User: The target is a cupin type-2 domain-containing protein.

Target sequence: MEYEVVDTDSVAEIEMAGIDQFPAGHKQLTAALGLDETHVNVWRYESGDSTAFHAHREQEEVFYVLEGEFEVTLGDPEDPETRRIGPGSAYAAGPEVGHGHEYLGDDEGLVLAIGAPPVDDTFRDPETL

Starting minibinder sequence: QRNILSDEEAEQAVKEFKELYERYFEVAGEGGDDEEREKILEEFETLKDQYPNNSDFSDFADAMLDQMERR

The two are predicted to dock like this:
């Protein structure tokens, strides 16, 4: 794409609610902006929702909290670091680094997620993490 | 090869995954046998393979698989 501008309020949400350890939905900024080299989503969380602990083989991910408080879990699944973060904080995980986060509120959480390269290389298998 | 889903395609994908997910737990709740549930899992895996690399929905599908495989 050459360039694009979008108001996220004008982007339709894909609702995904009702799945344990998963967000309630997202807005596909990747599609709305026509991105080829990065994946970009705004994820919405309701009470009890989370992005489950996972890693990528090659992809680097960045998460920026737009709204709400989250508990982030990072590193070795047998001895992870946990941190609480809120709006204006970000975290990143490189290839093969375990990471996930849980929404701690009872209203609405919002997280901007960015991944590059845009490959499907997620793994969650306890034997490989 | 990048595969970007339109919003309409993404909504259809979510619908298809959720229908299999709901059917899986409906069978379990009705006392269905392990063979029926395993067939639904195989359909789910087949559906997941239809979304090539760069699909934003791999994590959604994997989260649902984790729930189904625990039951």
């Amino acid at each position: 794409m050459e360039y694009e501008v979008v108001d996220t309020d004008s982007v339709a949400e894909i609702e995904m609610a009702g799945i344990d350890q998963f967000p309630a939905g997202h807005k596909q900024l990747t599609a709305a902006l026509g991105l080829d080299e990065t994946h970009v989503n705004v994820w919405r969380y309701e009470s009890g929702d989370s992005t489950a602990f996972h890693a990528h083989r090659e992809q680097e991910e960045v998460f920026y909290v737009l709204e709400g408080e989250f508990e982030v879990t990072l590193g070795d699944p047998e001895d992870p670091e946990t941190r609480r973060i809120g709006p204006g904080s970000a975290y990143a995980a490189g290839p093969e680094v375990g990471h996930g986060h849980e929404y701690l509120g009872d209203d609405e959480g919002l997280v901007l997620a960015i991944g590059a390269p845009p490959v499907d290389d997620t793994f969650r298998d306890p034997e490989t993490l | 090869q990048r595969n970007i889903l339109s919003d309409e395609e993404a909504e259809q994908a979510v619908k298809e995954f959720k229908e299999l997910y709901e059917r899986y737990f409906e069978v379990a709740g009705e006392g269905g046998d392990d063979e029926e549930r395993e067939k639904i899992l195989e359909e789910f895996e087949t559906l997941k393979d239809q979304y090539p690399n760069n699909s934003d929905f791999s994590d959604f599908a994997d989260a649902m698989l984790d729930q189904m495989e625990r039951r």

All structures and binding outcomes here are computed, with no measured affinities behind them.

Predict the consequence of the binder changes Asn53Gly and Asp59Leu, made together, for target engagement.

Reply: Probably stronger engagement, so this mutant becomes the current lead. In a binder loop, Asn53 only grazes the target's Asp120, whereas Gly53 hydrogen bonds to it through the backbone, as its neighbour Asn54 now does too. In helix 3, Asp59 gives up a hydrogen bond to the target's Thr122 and a salt bridge to Arg124, and leucine packs against both and His54. The binder's Asp62 also loses its bridge to Arg124. A more pliable loop and a nonpolar contact may each help, but their effects cannot be separated.

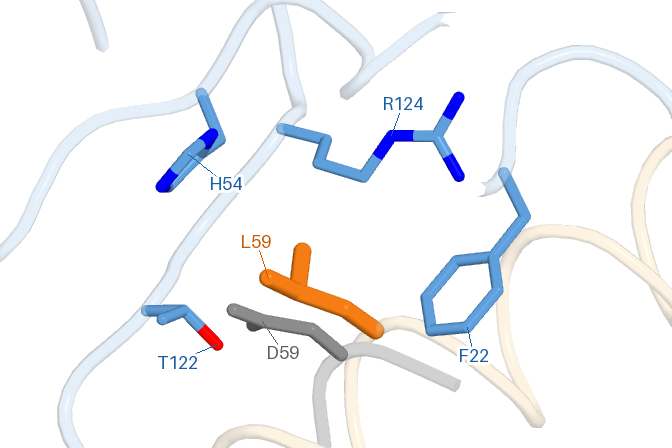
Asp59Leu near the target's Phe22, His54, Thr122 and Arg124, with the old side chain gray, the new one orange and target residues blue. Throughout, dashed lines are the polar contacts of just the one model drawn; some don't hold up in repeat predictions, and the text doesn't count them.

User: Is Glu11Gln likely to be harmful to binding?

Reply: No, likely neutral, and the current lead stays. Glutamate and glutamine at this helix 1 position both rest against the target's Ile14. They are similar in length, and a nonpolar partner presumably has little use for the charge.

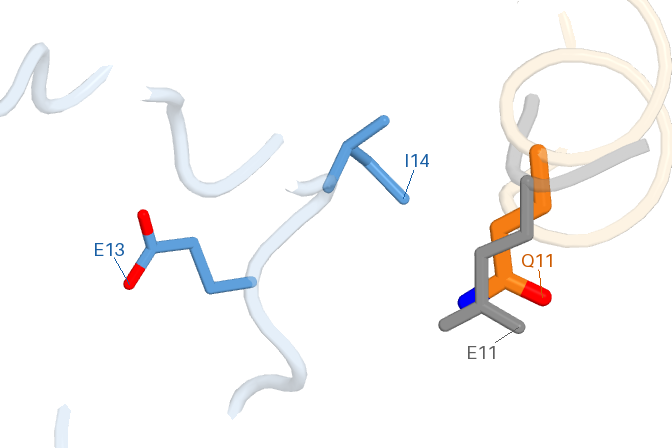
Glu11Gln beside the target's Glu13 and Ile14.

User: If the Arg2Lys mutant were made, would it lose grip on the target?

Reply: No, its predicted grip stays about the same, so the change is not kept. From the binder's N-terminal loop, Arg2 lies against the target's Asp36, forms a salt bridge with it and hydrogen bonds to its backbone. Lysine keeps the packing and the salt bridge, and the missing hydrogen bond appears to matter little.

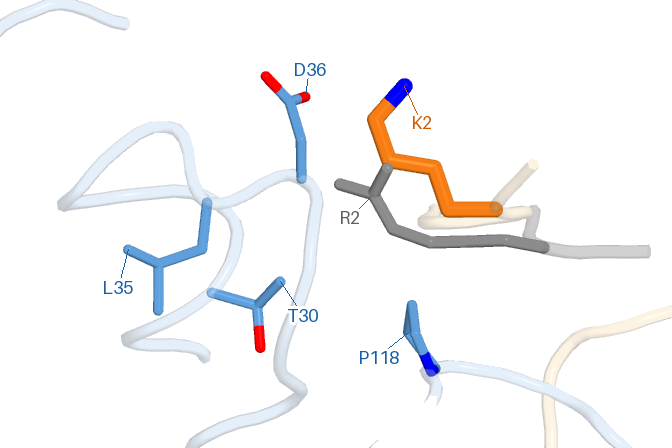
Arg2Lys with the target's Thr30, Leu35, Asp36 and Pro118.

User: True or false: the Lys18Ile mutant binds less tightly than the current lead.

Reply: True, it is predicted to bind less tightly and is dropped. Lys18, in helix 1, lies along the target's Met16 and hydrogen bonds to the backbone of Ala17. Isoleucine is shorter, branched and unable to donate that bond, which may be the cost. The mutant has no reliable modelled position on the target, so its contacts are unknown.

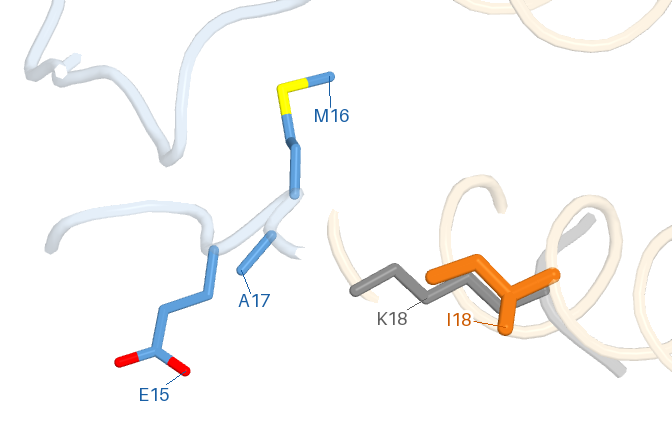
Lys18Ile near the target's Glu15, Met16 and Ala17.

User: Is a mutant with Arg2Tyr and Gly53Arg worse at binding than the current lead?

Reply: No, it is predicted to be about equivalent, and the lead is unchanged. Tyr2 leaves the target's Asp36 to hydrogen bond with His39 and pack against His39, Pro118 and Val119. Meanwhile, Arg53 loses glycine's backbone bond to the target's Asp120 and scarcely reaches it, despite their opposite charges. Both changes could be neutral, or they could cancel.

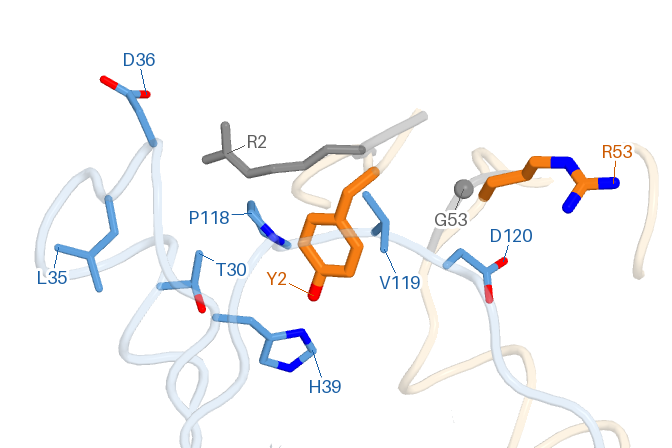
Arg2Tyr and Gly53Arg with the target's Asp36, His39, Pro118, Val119 and Asp120.

User: What would Leu59Met do to target engagement?

Reply: Probably strengthen it, and this mutant takes over as the current lead. Leu59 packs against the target's His54, Thr122 and Arg124, while methionine keeps only His54 and Thr122. The contacts alone do not explain the gain, though an unbranched, flexible nonpolar chain may settle more comfortably there.

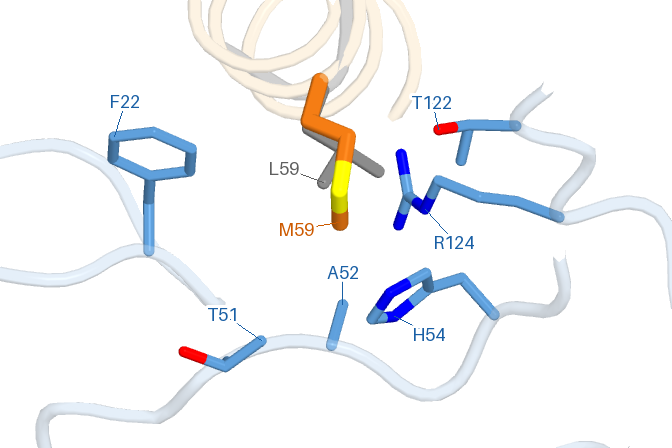
Leu59Met among the target's Phe22, His54, Thr122 and Arg124.

User: Is Gly53Asp likely to harm binding?

Reply: Yes, likely very harmful, so Gly53 stays. Glycine's backbone hydrogen bonds to the target's Asp120, and with aspartate the complex cannot be modelled with confidence. Plausibly the change brings like charges together while restricting the loop's shape. Neither asparagine nor arginine makes that backbone bond either, which suggests it depends on glycine's freedom.

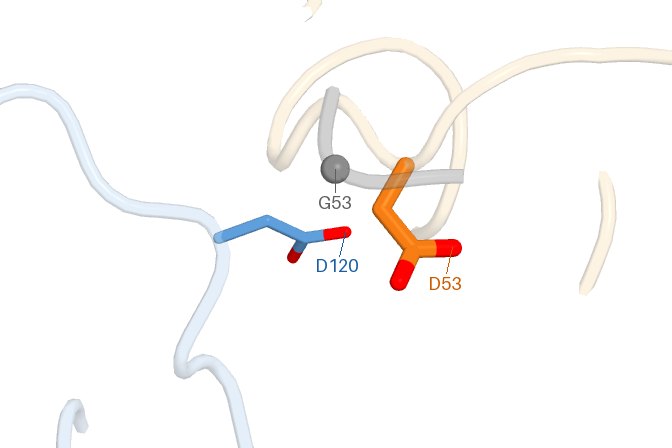
Gly53Asp beside the target's Asp120.

User: Would a mutant with Asp56Gln and Ala63Gln lose grip on the target?

Reply: Yes, its grip is expected to loosen, and neither change is kept. Both sit in helix 3. Asp56 hydrogen bonds to the target's His26, His39 and Asn41 and packs against His39 and Trp43. The longer, neutral glutamine loses those bonds, bonding to Gln28 instead and lying against His26, Gln28 and Trp43. Gln63 keeps alanine's contact with the target's Phe22 and adds Gln21. The binder's Arg2 also leaves Pro118, and Gly53 loses its bond to Asp120. The disrupted network around position 56 is a reasonable suspect, but Gln63 may contribute.

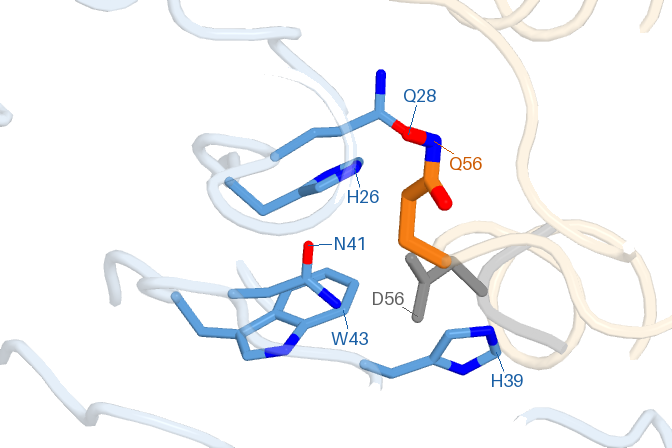
Asp56Gln with the target's His26, Gln28, His39, Asn41 and Trp43.

User: True or false: Arg2Tyr on its own binds less tightly than the current lead.

Reply: False; it is predicted to bind far more tightly and becomes the current lead. Arg2 at this point only packs against the target's Pro118. Tyrosine covers Pro118, Val119 and His39 and hydrogen bonds to His39, a natural fit for an aromatic ring with a polar tip. Gly53Arg therefore probably masked this benefit earlier, although that mutant also had leucine at position 59.

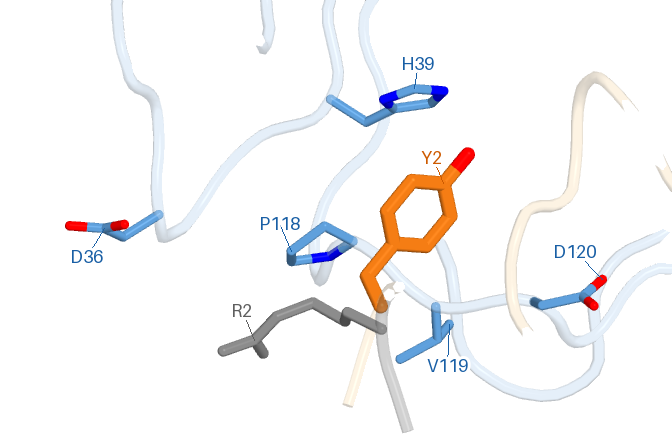
Arg2Tyr near the target's His39, Pro118 and Val119.

User: Is a mutant with Ile4Gln and Ser55Thr worse at binding than the current lead?

Reply: No, it is predicted to be better, and both changes enter the lead. In the N-terminal loop, Gln4 retains isoleucine's packing against the target's Thr30 and Ala31 and adds a hydrogen bond to Gln28. In helix 3, Thr55 retains serine's contact with the target's Asp120 and adds a hydrogen bond to Thr122. Each finds a polar partner without giving up packing, so either or both could be responsible.

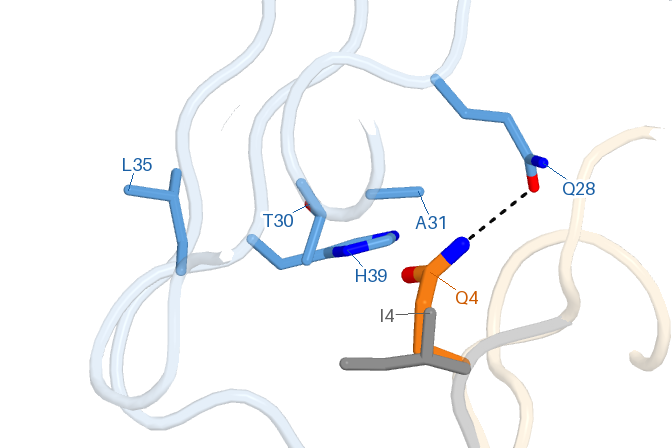
Ile4Gln with the target's Gln28, Thr30 and Ala31.

User: Predict the consequence of Glu11Gln for engagement in this lead.

Reply: Probably no real change, so Glu11 remains. Either side chain still leans on the target's Ile14, and the improvements elsewhere do not seem to make its charge any more important.

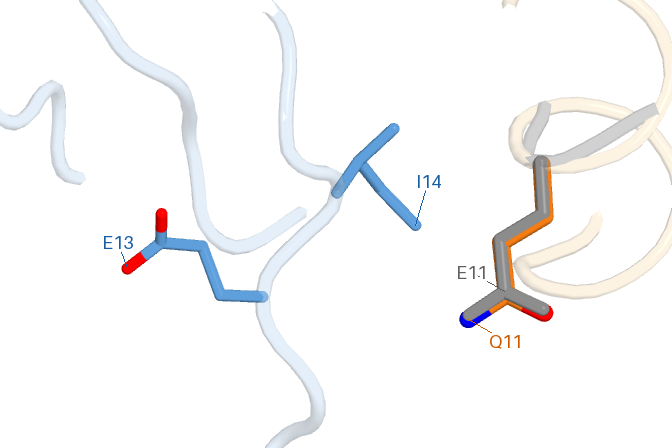
Glu11Gln next to the target's Glu13 and Ile14.

User: Are Asp7Gly and Met59Gln together likely to be harmful to binding?

Reply: Yes, likely very harmful, and both are discarded. Asp7, in helix 1, packs against the target's Ile14 and hydrogen bonds to Gln28, while Met59 packs against His54 and Thr122. The mutant yields no trustworthy bound arrangement. Glycine removes a side chain and can destabilize a helix, and glutamine puts a polar amide where methionine does well, so either might account for the loss.

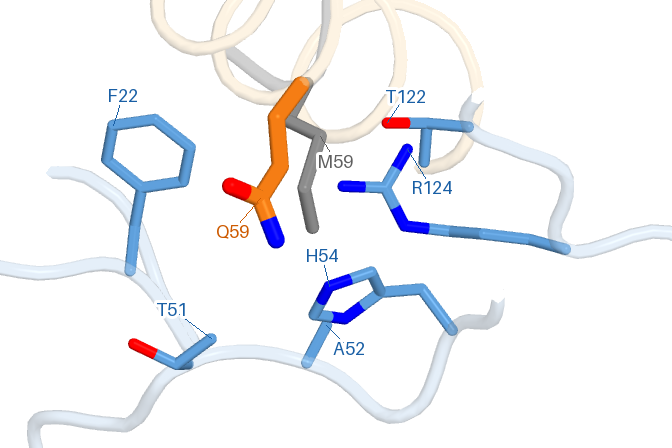
Met59Gln near the target's Phe22, His54, Thr122 and Arg124.

User: If the Ser58Asn mutant were made, would its hold on the target weaken?

Reply: Yes, its predicted hold weakens, so Ser58 stays. Both serine and asparagine hydrogen bond from helix 3 to the target's Asp120, leaving no obvious explanation in the contacts. The smaller hydroxyl may simply make that bond with better geometry.

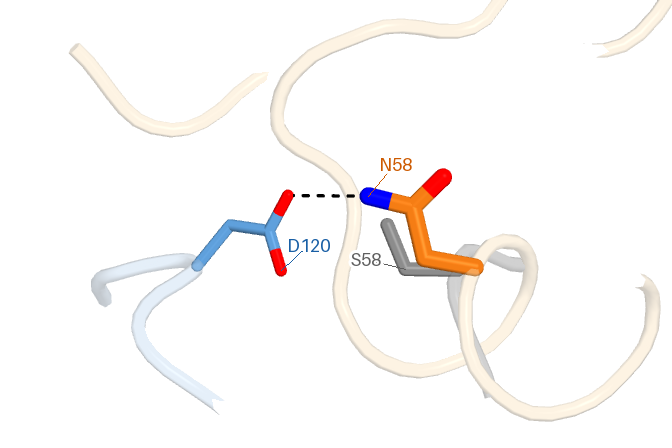
Ser58Asn beside the target's Asp120.

User: True or false: Tyr21His binds less tightly than the current lead.

Reply: False; predicted binding is roughly equal, and the lead stands. Tyr21, in helix 1, packs against the target's Ile19, which the smaller histidine only brushes. Elsewhere, the binder's Asp56 picks up a hydrogen bond to the target's His26. Either that compensates, or the tyrosine contact contributes little.

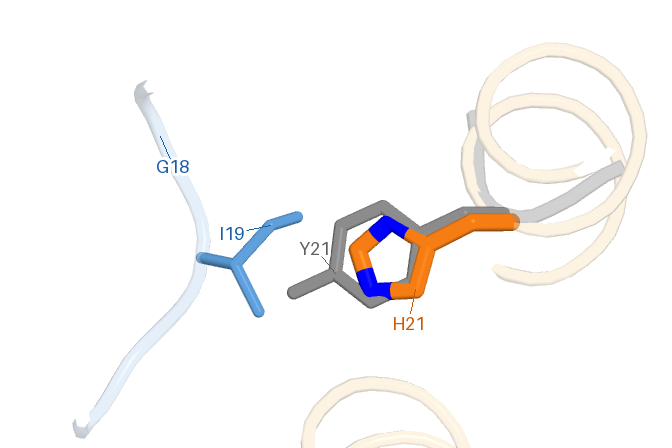
Tyr21His near the target's Gly18 and Ile19.

User: Is a mutant with Asp56Glu and Met64Ala worse at binding than the current lead?

Reply: Yes, it is predicted to be far worse and is set aside. Glu56 preserves aspartate's hydrogen bonds to the target's His39 and Asn41 and its packing on His39 and Trp43, and also touches His26. Ala64, in helix 3, still meets the target's Ile19, with much less side chain than methionine. The binder's Thr55 switches from packing against Asp120 to hydrogen bonding with it, and Glu11 leaves Ile14. The longer acid may displace the binder, or alanine may leave Ile19 poorly covered; this pair cannot distinguish them.

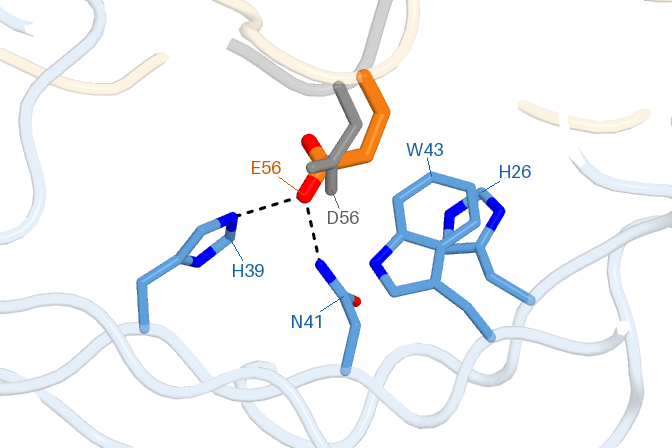
Asp56Glu with the target's His26, His39, Asn41 and Trp43.

User: Predict the consequence of Asp56Glu with Ser58Tyr for target engagement.

Reply: Probably weaker engagement, so the lead holds. Glu56 makes the same contacts as before, and the shifts at Thr55 and Glu11 recur. Tyr58 trades serine's hydrogen bond to the target's Asp120 for packing against Thr122, and the binder's Gly53 and Asn54 lose their backbone bonds to Asp120. Every replacement of Asp56 so far accompanies a predicted loss, hinting that its short reach matters, but each comes with a second change.

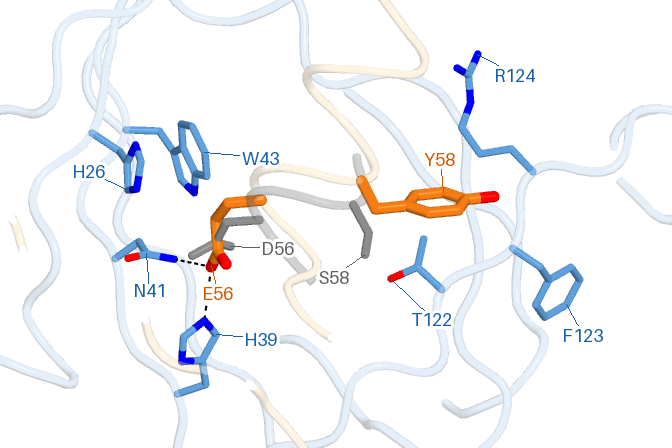
Asp56Glu and Ser58Tyr with the target's His26, His39, Asn41, Trp43 and Thr122.

User: Is Gln67Ser likely to hurt binding?

Reply: No, likely neutral, and it is not carried forward. Gln67, late in helix 3, makes only glancing contact with the target's Asp20, and serine has no lasting contact at all. There seems to be little to lose at this edge.

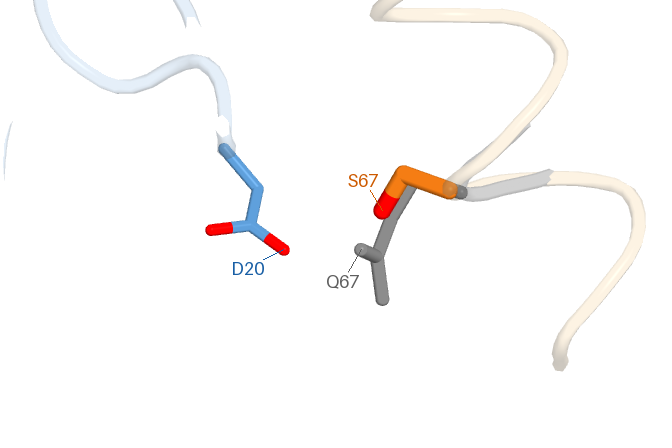
Gln67Ser near the target's Asp20.

User: Would the Ala10Met mutant lose grip on the target?

Reply: Yes, its grip is expected to loosen greatly, so Ala10 stays. Alanine in helix 1 sits against the target's Ile14, and methionine extends to Met16 and Gln28 as well. The binder's Asp56 gains contact with His26, but its Asp7 leaves Ile14 and its Phe57 leaves Met16. The larger side chain appears to crowd a snug spot and displace its neighbours, so touching more of the target need not help.

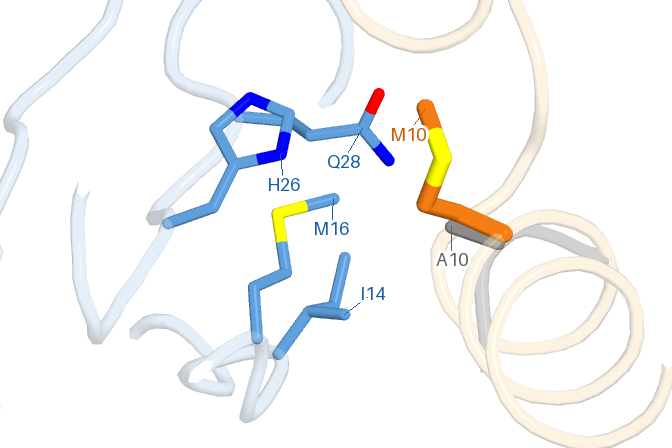
Ala10Met among the target's Ile14, Met16, His26 and Gln28.

User: True or false: a mutant with Glu11Gln and Ile40Leu binds less tightly than the current lead.

Reply: False; binding is predicted to be about equal, and neither change is adopted. Gln11 again matches glutamate's packing on the target's Ile14. Position 40, in the binder's helix 2, has no persistent target contact as isoleucine or leucine, consistent with a conservative swap making little difference.

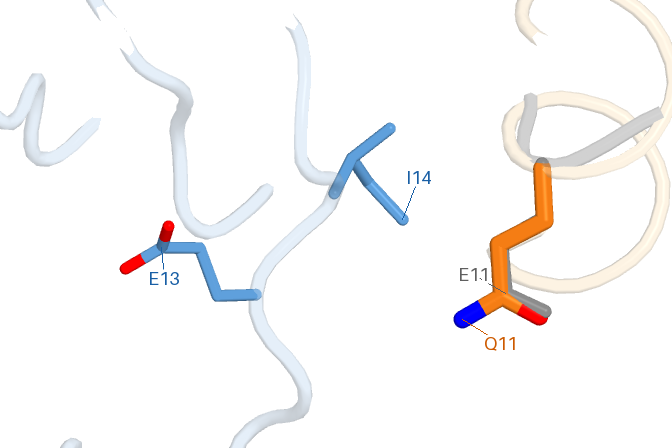
Glu11Gln by the target's Glu13 and Ile14.

User: Which design is best overall, and what does this target want from a binder?

Reply: The best carries Arg2Tyr, Ile4Gln, Asn53Gly, Ser55Thr and Asp59Met. It is predicted to bind far better than the starting design, with a confidently modelled interface.

Final sequence: QYNQLSDEEAEQAVKEFKELYERYFEVAGEGGDDEEREKILEEFETLKDQYPGNTDFSMFADAMLDQMERR

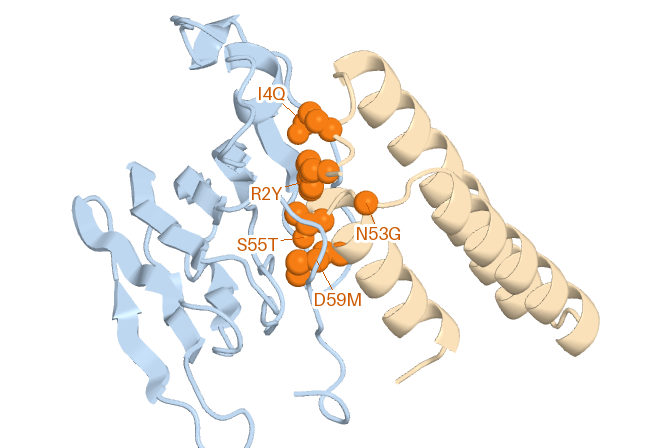
The whole final complex, with the target pale blue, the binder pale orange and side chains that differ from the start as orange spheres.

The predictions favor tyrosine at binder position 2, against the target's His39, Pro118 and Val119, and methionine at 59, against His54 and Thr122. These are the gains shown by single changes. Around the target's Asp120 and Thr122, they favor glycine at 53 and small hydroxyl side chains at 55 and 58. Gln4 reaching the target's Gln28 also looks useful, though it is only tested together with Thr55.

They support keeping a small residue at binder position 10 and a long hydrogen bond donor at 18. Less certainly, they support Asp56 facing the target's His39, Asn41 and Trp43, along with Asp7 and Met64. The binder's Val14, Phe57 and Phe60 cover the nonpolar patch formed by the target's Met16, Ile19 and Phe22, but are untested. Binder positions 11, 21, 40 and 67 tolerate the changes tried.

The predictions argue against bulk at binder position 10, an acid at 53, isoleucine at 18 and enlarging Ser58. They favor added contacts that leave the neighbouring ones in place.